Target, a molybdopterin synthase sulfur carrier subunit from Candidatus Thermoplasmatota: MPKILLFSTLREKLGIKELQLEVEGTVLDILREMEKIGYPVGDLVLKDGKVKRGFIILVNGKNIVHLEGLSTRVGVADKVAIFPPAGGG

Starting binder, a 118-residue nanobody (VHH): QVQLQESGGGLVQPGGSLRLSCIASGRISSIYAVGWFRQVPGKERTFVSGIRWSGGSTYYVNSVKGRFTISRDRAKNTVYLQMNSLKPEDTAVYYCAANYLGRPYSYWGQGTQVTVSS

The site spans two stretches of the target. One runs from helical Glu12 into the loop at Gly15 and faces the nanobody's CDR1 and CDR3. The other runs from Glu33 to Leu44, including a loop at Gly38, Tyr39 and Pro40, and meets the framework, CDR2 and CDR3. Numbering is sequential along each chain, with no antibody scheme applied.

Every structure and binding effect described here is a computed prediction, not a measurement. Each mutant is made from the current lead and compared with it.

## Mutant 1: Tyr32 to Ile

With Tyr32 changed to Ile in CDR1, predicted affinity drops. The tyrosine lies against target Gly15 and hydrogen bonds to the backbone of Glu12, whereas the mutant cannot be placed reliably. Isoleucine has neither the flat ring nor the hydroxyl, so either loss could matter. The starting design remains the current lead.

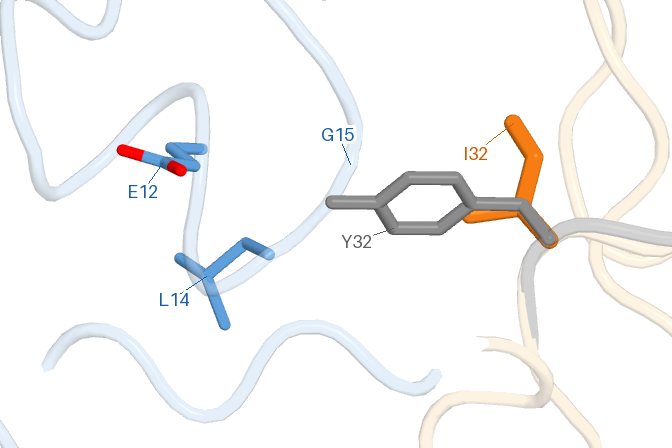
Tyr32 to Ile laid onto the earlier pose near target Glu12, Leu14 and Gly15, with the old side chain gray, the new one orange and target residues blue. These views use one predicted model apiece and draw its polar contacts as dashes; some don't hold up in repeat predictions, and the text doesn't count them.

## Mutant 2: Gly102 to Thr

Next is Gly102 to Thr in CDR3, and modelled binding worsens. The glycine makes a backbone-to-backbone hydrogen bond with target Gly15, and the mutant has no dependable pose. A side chain that branches so near the main chain may disfavor the loop shape this bond needs. Gly102 stays.

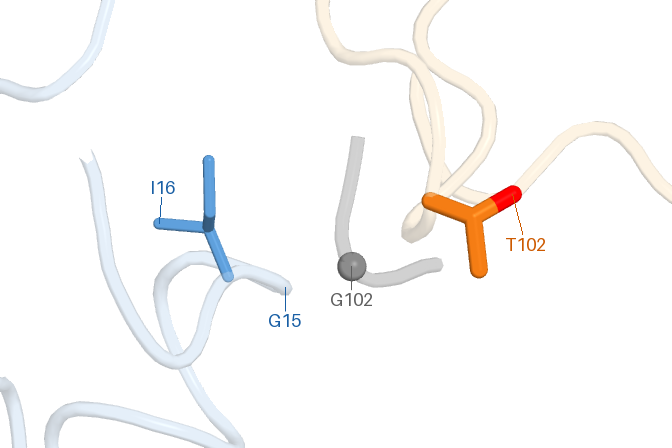
Gly102 to Thr laid onto the earlier pose, with target Gly15 and Ile16.

## Mutant 3: Tyr59 to Met

The Tyr59 to Met change in CDR2 seems to help predicted binding. Tyrosine touches target Pro40 and Leu44 and hydrogen bonds to Asp43, while methionine keeps only the Pro40 contact. A flexible, nonpolar chain is a reasonable partner for a proline ring, but the contacts alone don't explain the gain. This mutant becomes the current lead.

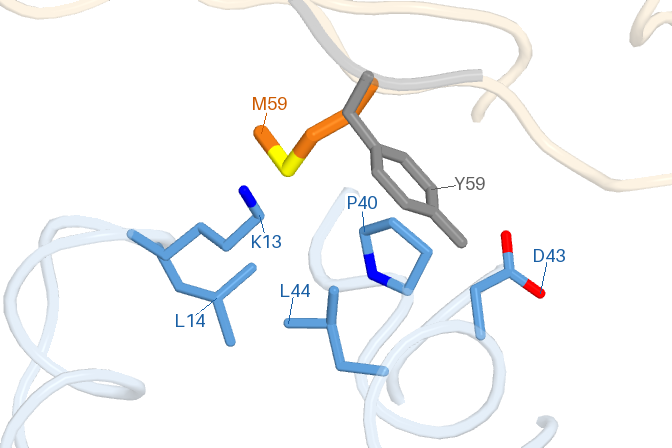
Tyr59 to Met among target Lys13, Leu14, Pro40, Asp43 and Leu44.

## Mutant 4: Tyr32 to Leu

The modelled interaction between the target and the Tyr32 to Leu variant suffers. Tyrosine's contacts with target Glu12 and Gly15 give way to an uncertain pose. Leucine branches farther out than isoleucine and still loses, which suggests that aliphatic bulk is not enough here. The change is dropped.

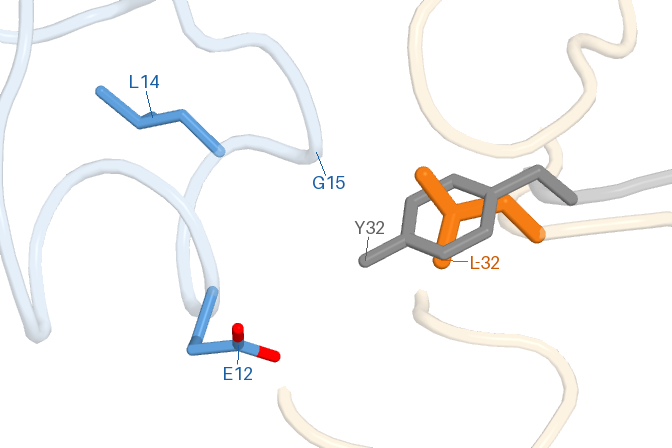
Tyr32 to Leu beside target Glu12, Leu14 and Gly15.

## Mutant 5: Tyr105 to Leu

With Tyr105 changed to Leu in CDR3, predicted affinity falls sharply. In the current lead this tyrosine rests against target Gly38, and with leucine no convincing complex emerges. Glycine leaves its backbone exposed, and a broad ring probably covers it better than a branched chain can. Tyr105 is kept.

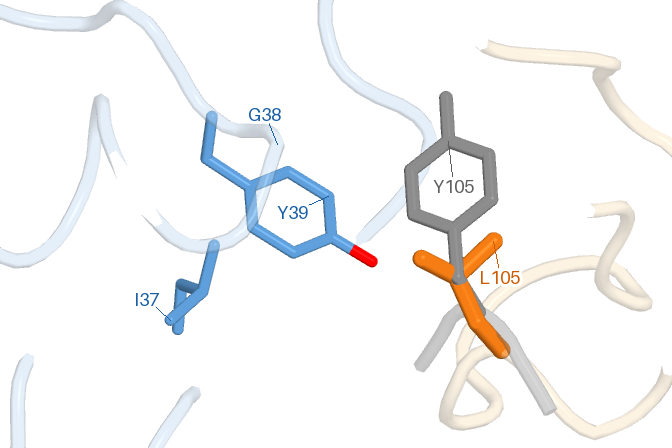
Tyr105 to Leu laid onto the earlier pose, with target Ile37, Gly38 and Tyr39.

## Mutant 6: Tyr32 to Phe

Here the change is Tyr32 to Phe, and computed binding improves. The hydrogen bond to the target's Glu12 backbone goes, but the ring keeps Gly15 and now also touches Leu14. Read alongside the Ile and Leu mutants, this suggests that the aromatic ring is what counts and the hydroxyl is dispensable. Phe32 joins Met59 in the current lead.

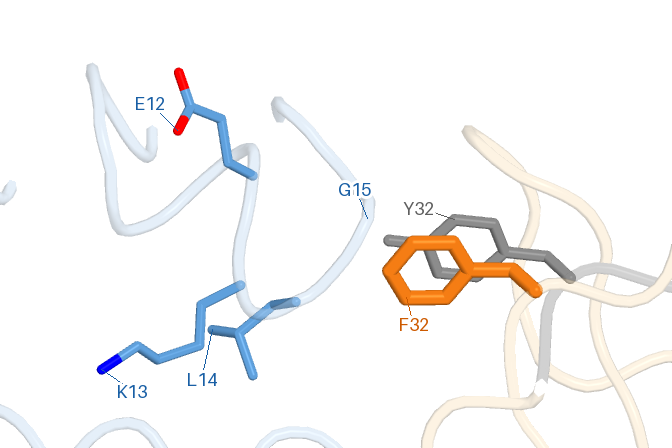
Tyr32 to Phe next to target Glu12, Lys13, Leu14 and Gly15.

## Mutant 7: Gly102 to Leu

The Gly102 to Leu change seems to hurt predicted binding. Leucine preserves the backbone hydrogen bond with target Gly15 and adds contact with Ile16, so the contacts don't account for the loss. Evidently an extra hydrophobic contact is no guarantee of a better design. The current lead keeps glycine.

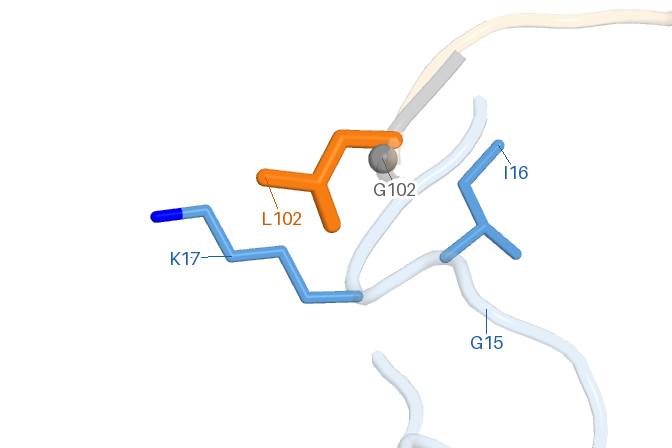
Gly102 to Leu alongside target Gly15, Ile16 and Lys17.

## Mutant 8: Gly102 to Asn

The predicted interaction with the Gly102 to Asn variant benefits. Asparagine retains the backbone bond with target Gly15, rests against Lys17 and hydrogen bonds to that residue's backbone. Binder Tyr105 also regains a contact with target Tyr39.

A small amide suits exposed main chain, and asparagine tolerates many of the backbone shapes that glycine adopts. Both could explain why it does better than threonine or leucine. Asn102 is carried forward.

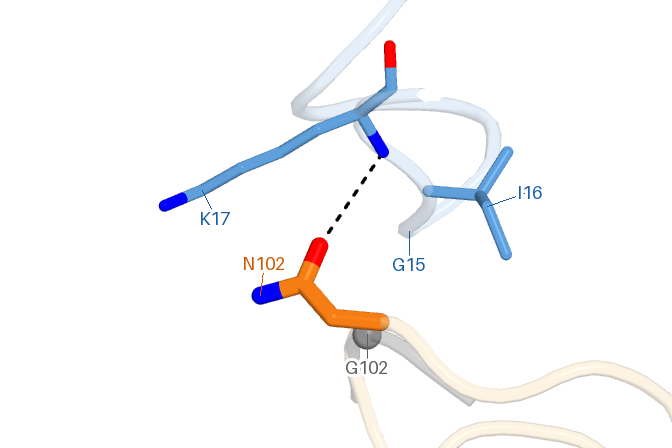
Gly102 to Asn alongside target Gly15, Ile16 and Lys17.

## Mutant 9: Tyr105 to Leu, with Phe32 and Asn102

With Tyr105 changed to Leu in this newer background, predicted affinity again drops steeply. The tyrosine now lies across target Gly38 and Tyr39, and the leucine mutant has no trustworthy pose. The gains at binder positions 32 and 102 apparently cannot make up for losing it. Tyr105 stays.

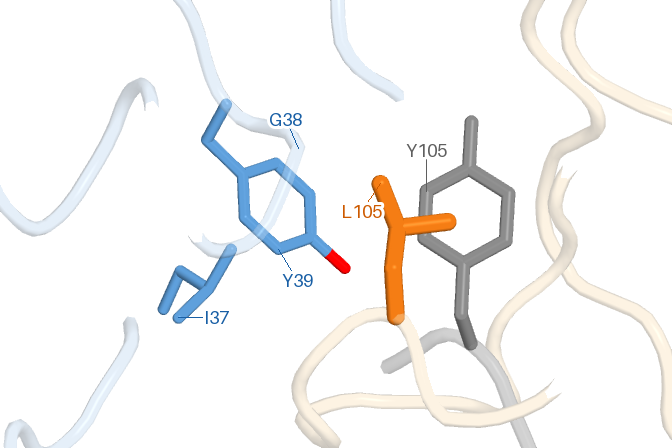
Tyr105 to Leu near target Ile37, Gly38 and Tyr39.

## Mutant 10: Met59 to Tyr

This mutant takes Met59 back to Tyr, and modelled binding improves. Methionine by now touches target Leu14 and Pro40. Tyrosine keeps Pro40, lies against Asp43 and hydrogen bonds to Glu35, which was not its partner at the start. Binder Pro104 also gains contact with target Ile16.

The same swap has now been favored in both directions. A plausible reading is that Phe32 and Asn102 alter the fit enough for the hydroxyl to find a better partner. The current lead takes Tyr59 back.

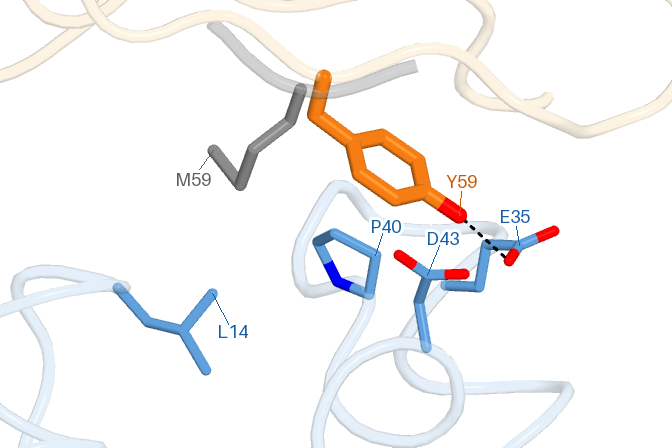
Met59 to Tyr among target Leu14, Glu35, Pro40 and Asp43.

## Mutant 11: Pro104 to Leu

The Pro104 to Leu change in CDR3 seems to hurt predicted binding badly. Proline nestles against target Ile16 and Leu19, whereas the mutant cannot be positioned with confidence. Leucine is hydrophobic too, so what goes missing is probably proline's compact shape or its restraint on the loop. Pro104 is retained.

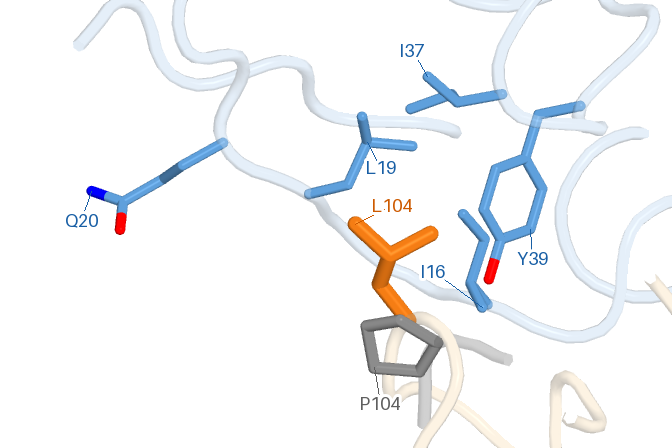
Pro104 to Leu near target Ile16, Leu19, Gln20, Ile37 and Tyr39.

## Mutant 12: Arg103 to Glu

The computed interaction with the Arg103 to Glu variant suffers. Either residue hydrogen bonds to target Tyr39 through its own backbone. Its CDR3 neighbors lose out, though: Asn102 no longer bonds to the target's Lys17 backbone, and Pro104 leaves Ile16. The charge reversal may unsettle the loop. Arg103 stays.

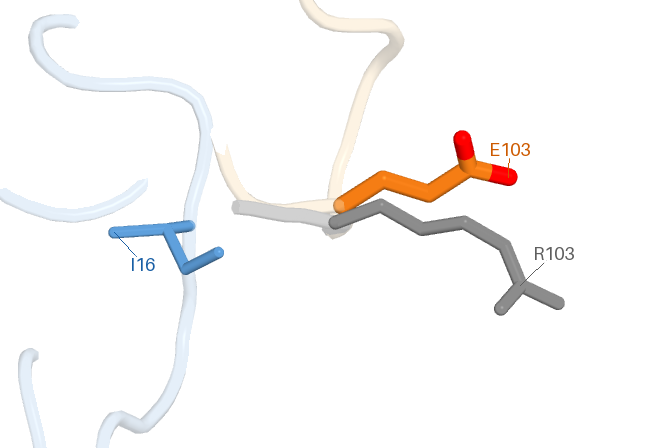
Arg103 to Glu with target Ile16.

## Mutant 13: Tyr100 to Leu

With Tyr100 changed to Leu in CDR3, predicted affinity declines. Both side chains only graze target Gly15, yet binder Asn102 again loses its bond to the target's Lys17 backbone. The tyrosine may contribute indirectly by supporting the loop. The current lead is unchanged.

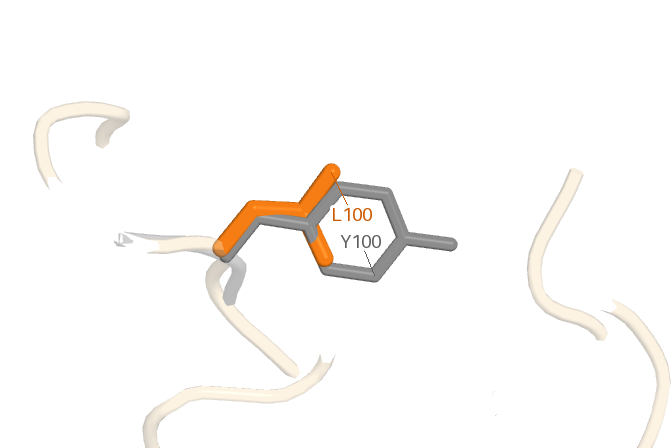
Tyr100 to Leu, with no target residue close enough to draw.

## Mutant 14: Ser106 to Asn

Now comes Ser106 to Asn in CDR3, and modelled binding gets much worse. The serine has no consistent contact with the target, yet the mutant lacks a reliable pose, so direct contacts offer no explanation. Perhaps a larger side chain disturbs the loop beside binder Tyr105. Ser106 is kept.

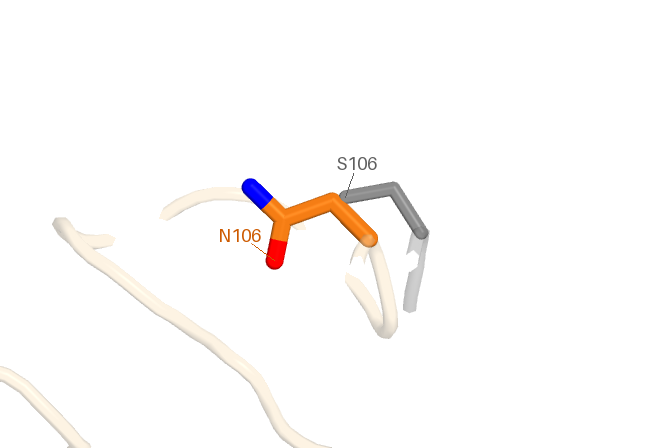
Ser106 to Asn, with no target residue near enough to show.

## Mutant 15: Asn102 to Phe

The Asn102 to Phe change seems to do heavy damage to predicted binding. Asparagine's bonds to target Gly15 and Lys17 vanish, phenylalanine finds no lasting contact, and the nanobody shifts. The salt bridge from binder Glu44 to target Lys36 is lost, as is the hydrogen bond from binder Asn99 to target Tyr39. The ring is probably too bulky and nonpolar for this spot. Asn102 remains.

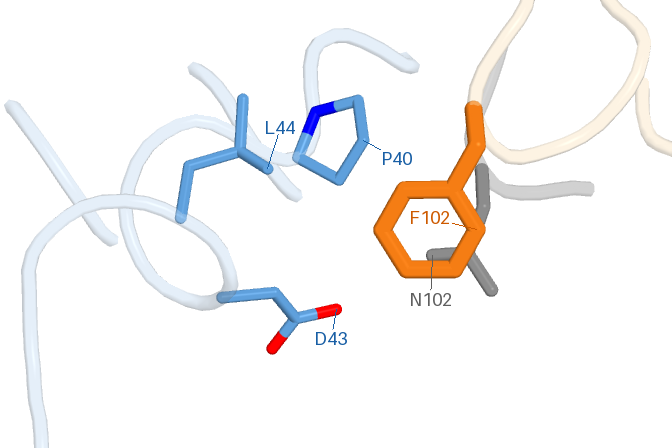
Asn102 to Phe, with the old binder laid onto the new pose and target Pro40, Asp43 and Leu44 drawn.

## Mutant 16: Tyr105 to Glu

The predicted interaction with the Tyr105 to Glu variant suffers greatly. The ring's contacts with target Gly38 and Tyr39 give way to an unresolved pose. With both a nonpolar and a charged replacement faring poorly, the likely requirement is tyrosine's broad aromatic surface. The change is discarded.

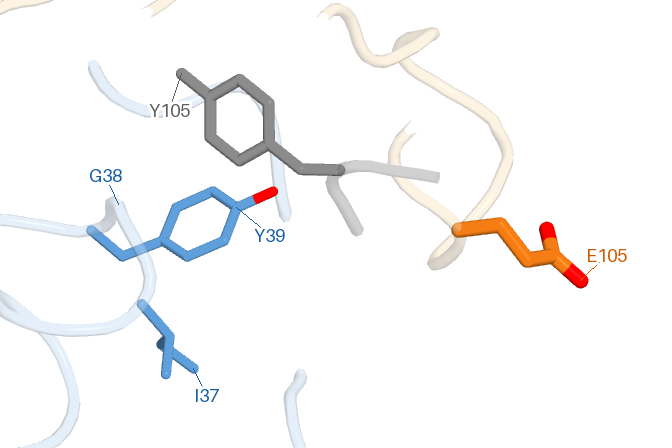
Tyr105 to Glu laid onto the earlier pose, with target Ile37, Gly38 and Tyr39.

## Mutant 17: Arg52 to Gly

With Arg52 changed to Gly in CDR2, predicted affinity plunges. Arginine hydrogen bonds to the backbone of target Glu12, while glycine makes no sustained contact. The pose moves, and binder Tyr59 loses both its bond to target Glu35 and its contact with Asp43. Arginine's long reach may anchor this side of the interface, though glycine could also loosen CDR2. Arg52 stays.

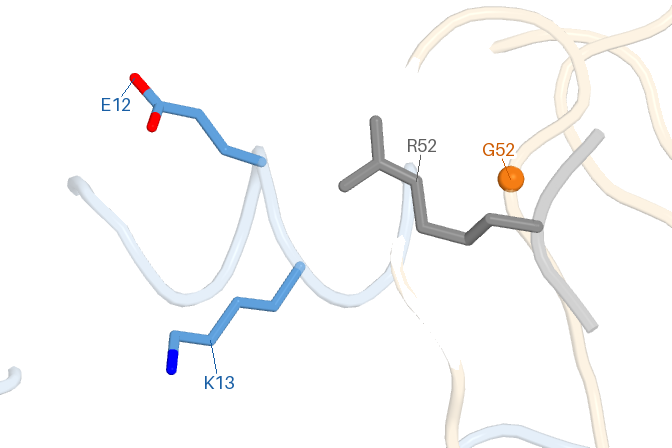
Arg52 to Gly near target Glu12 and Lys13.

## Mutant 18: Pro104 to Ile

This time the change is Pro104 to Ile, and computed binding is far weaker. Proline's fit against target Ile16 and Leu19 is replaced by no credible pose. Since leucine behaves the same way, the inference that proline's rigid ring matters more than hydrophobicity grows stronger. Pro104 is kept.

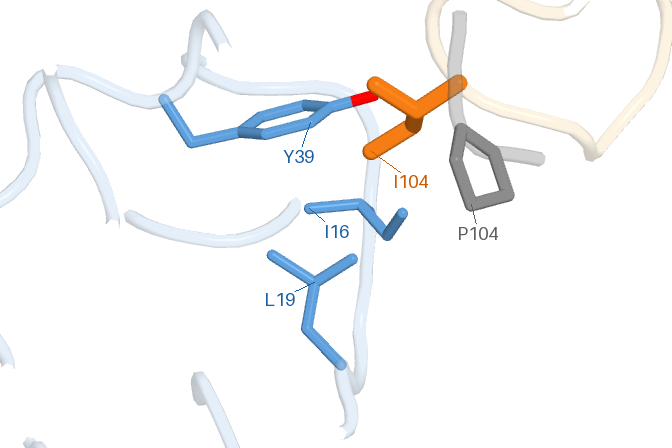
Pro104 to Ile laid onto the earlier pose, with target Ile16, Leu19 and Tyr39.

## Mutant 19: Phe32 to Asn

The Phe32 to Asn change seems to hurt predicted binding severely. Phenylalanine covers target Leu14 and Gly15, and the asparagine mutant cannot be placed with any certainty. A short polar amide presumably cannot stand in for that flat surface, which fits the preference for aromatic residues here. Phe32 stays.

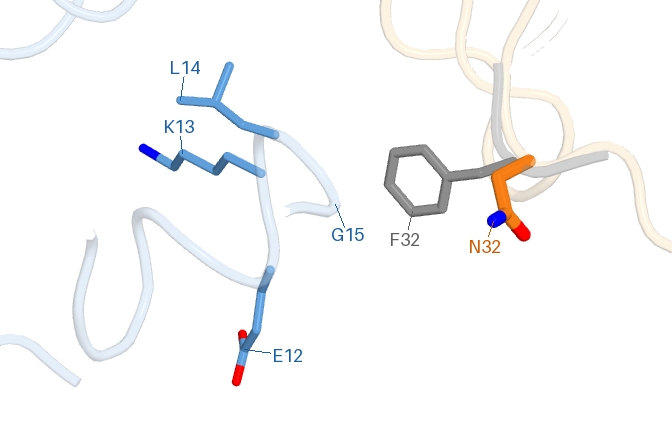
Phe32 to Asn laid onto the earlier pose, with target Glu12, Lys13, Leu14 and Gly15.

## The resulting design and what the target wants

The best design overall is mutant 10: QVQLQESGGGLVQPGGSLRLSCIASGRISSIFAVGWFRQVPGKERTFVSGIRWSGGSTYYVNSVKGRFTISRDRAKNTVYLQMNSLKPEDTAVYYCAANYLNRPYSYWGQGTQVTVSS

It differs from the start only by Tyr32 to Phe and Gly102 to Asn. Its predicted binding is far better, and its interface is modelled with confidence.

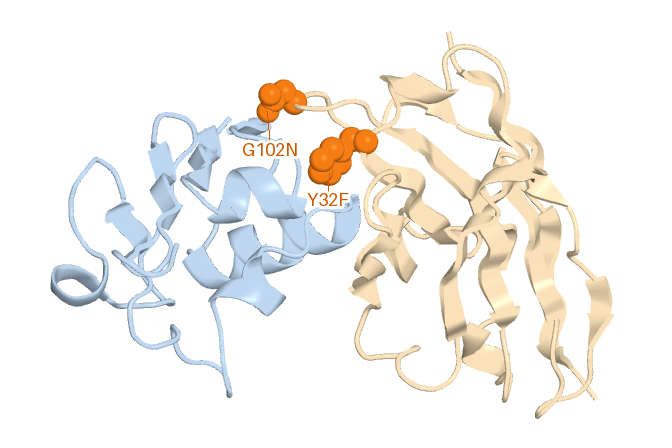
The whole final complex, with the target pale blue, the binder pale orange and the side chains that differ from the start as orange spheres.

The predictions favor aromatic rings over the target's glycine-containing loops: binder Phe32 on Leu14 and Gly15, and binder Tyr105 on Gly38 and Tyr39. They also favor hydrogen bonds to the target's backbone, from a small polar Asn102 to Gly15 and Lys17, and from Arg52 to Glu12. Binder Pro104 is preferred against target Ile16 and Leu19. Position 59 depends on context, with tyrosine favored once Phe32 and Asn102 are present.

The nanobody's framework also contributes in the model, with Phe37, Glu44, Thr46, Phe47 and Val61 meeting target Glu35 through Gly38. So does the bond from binder Asn99 to target Tyr39. None of these positions is varied, so their preferences remain unknown.

The predictions argue against non-aromatic residues at binder positions 32 and 105, threonine or large hydrophobic residues at 102, branched chains in place of Pro104, glycine at 52 and an acidic residue at 103. They also favor leaving Tyr100 and Ser106 alone, since CDR3 residues that hardly meet the target may still hold the loop in shape.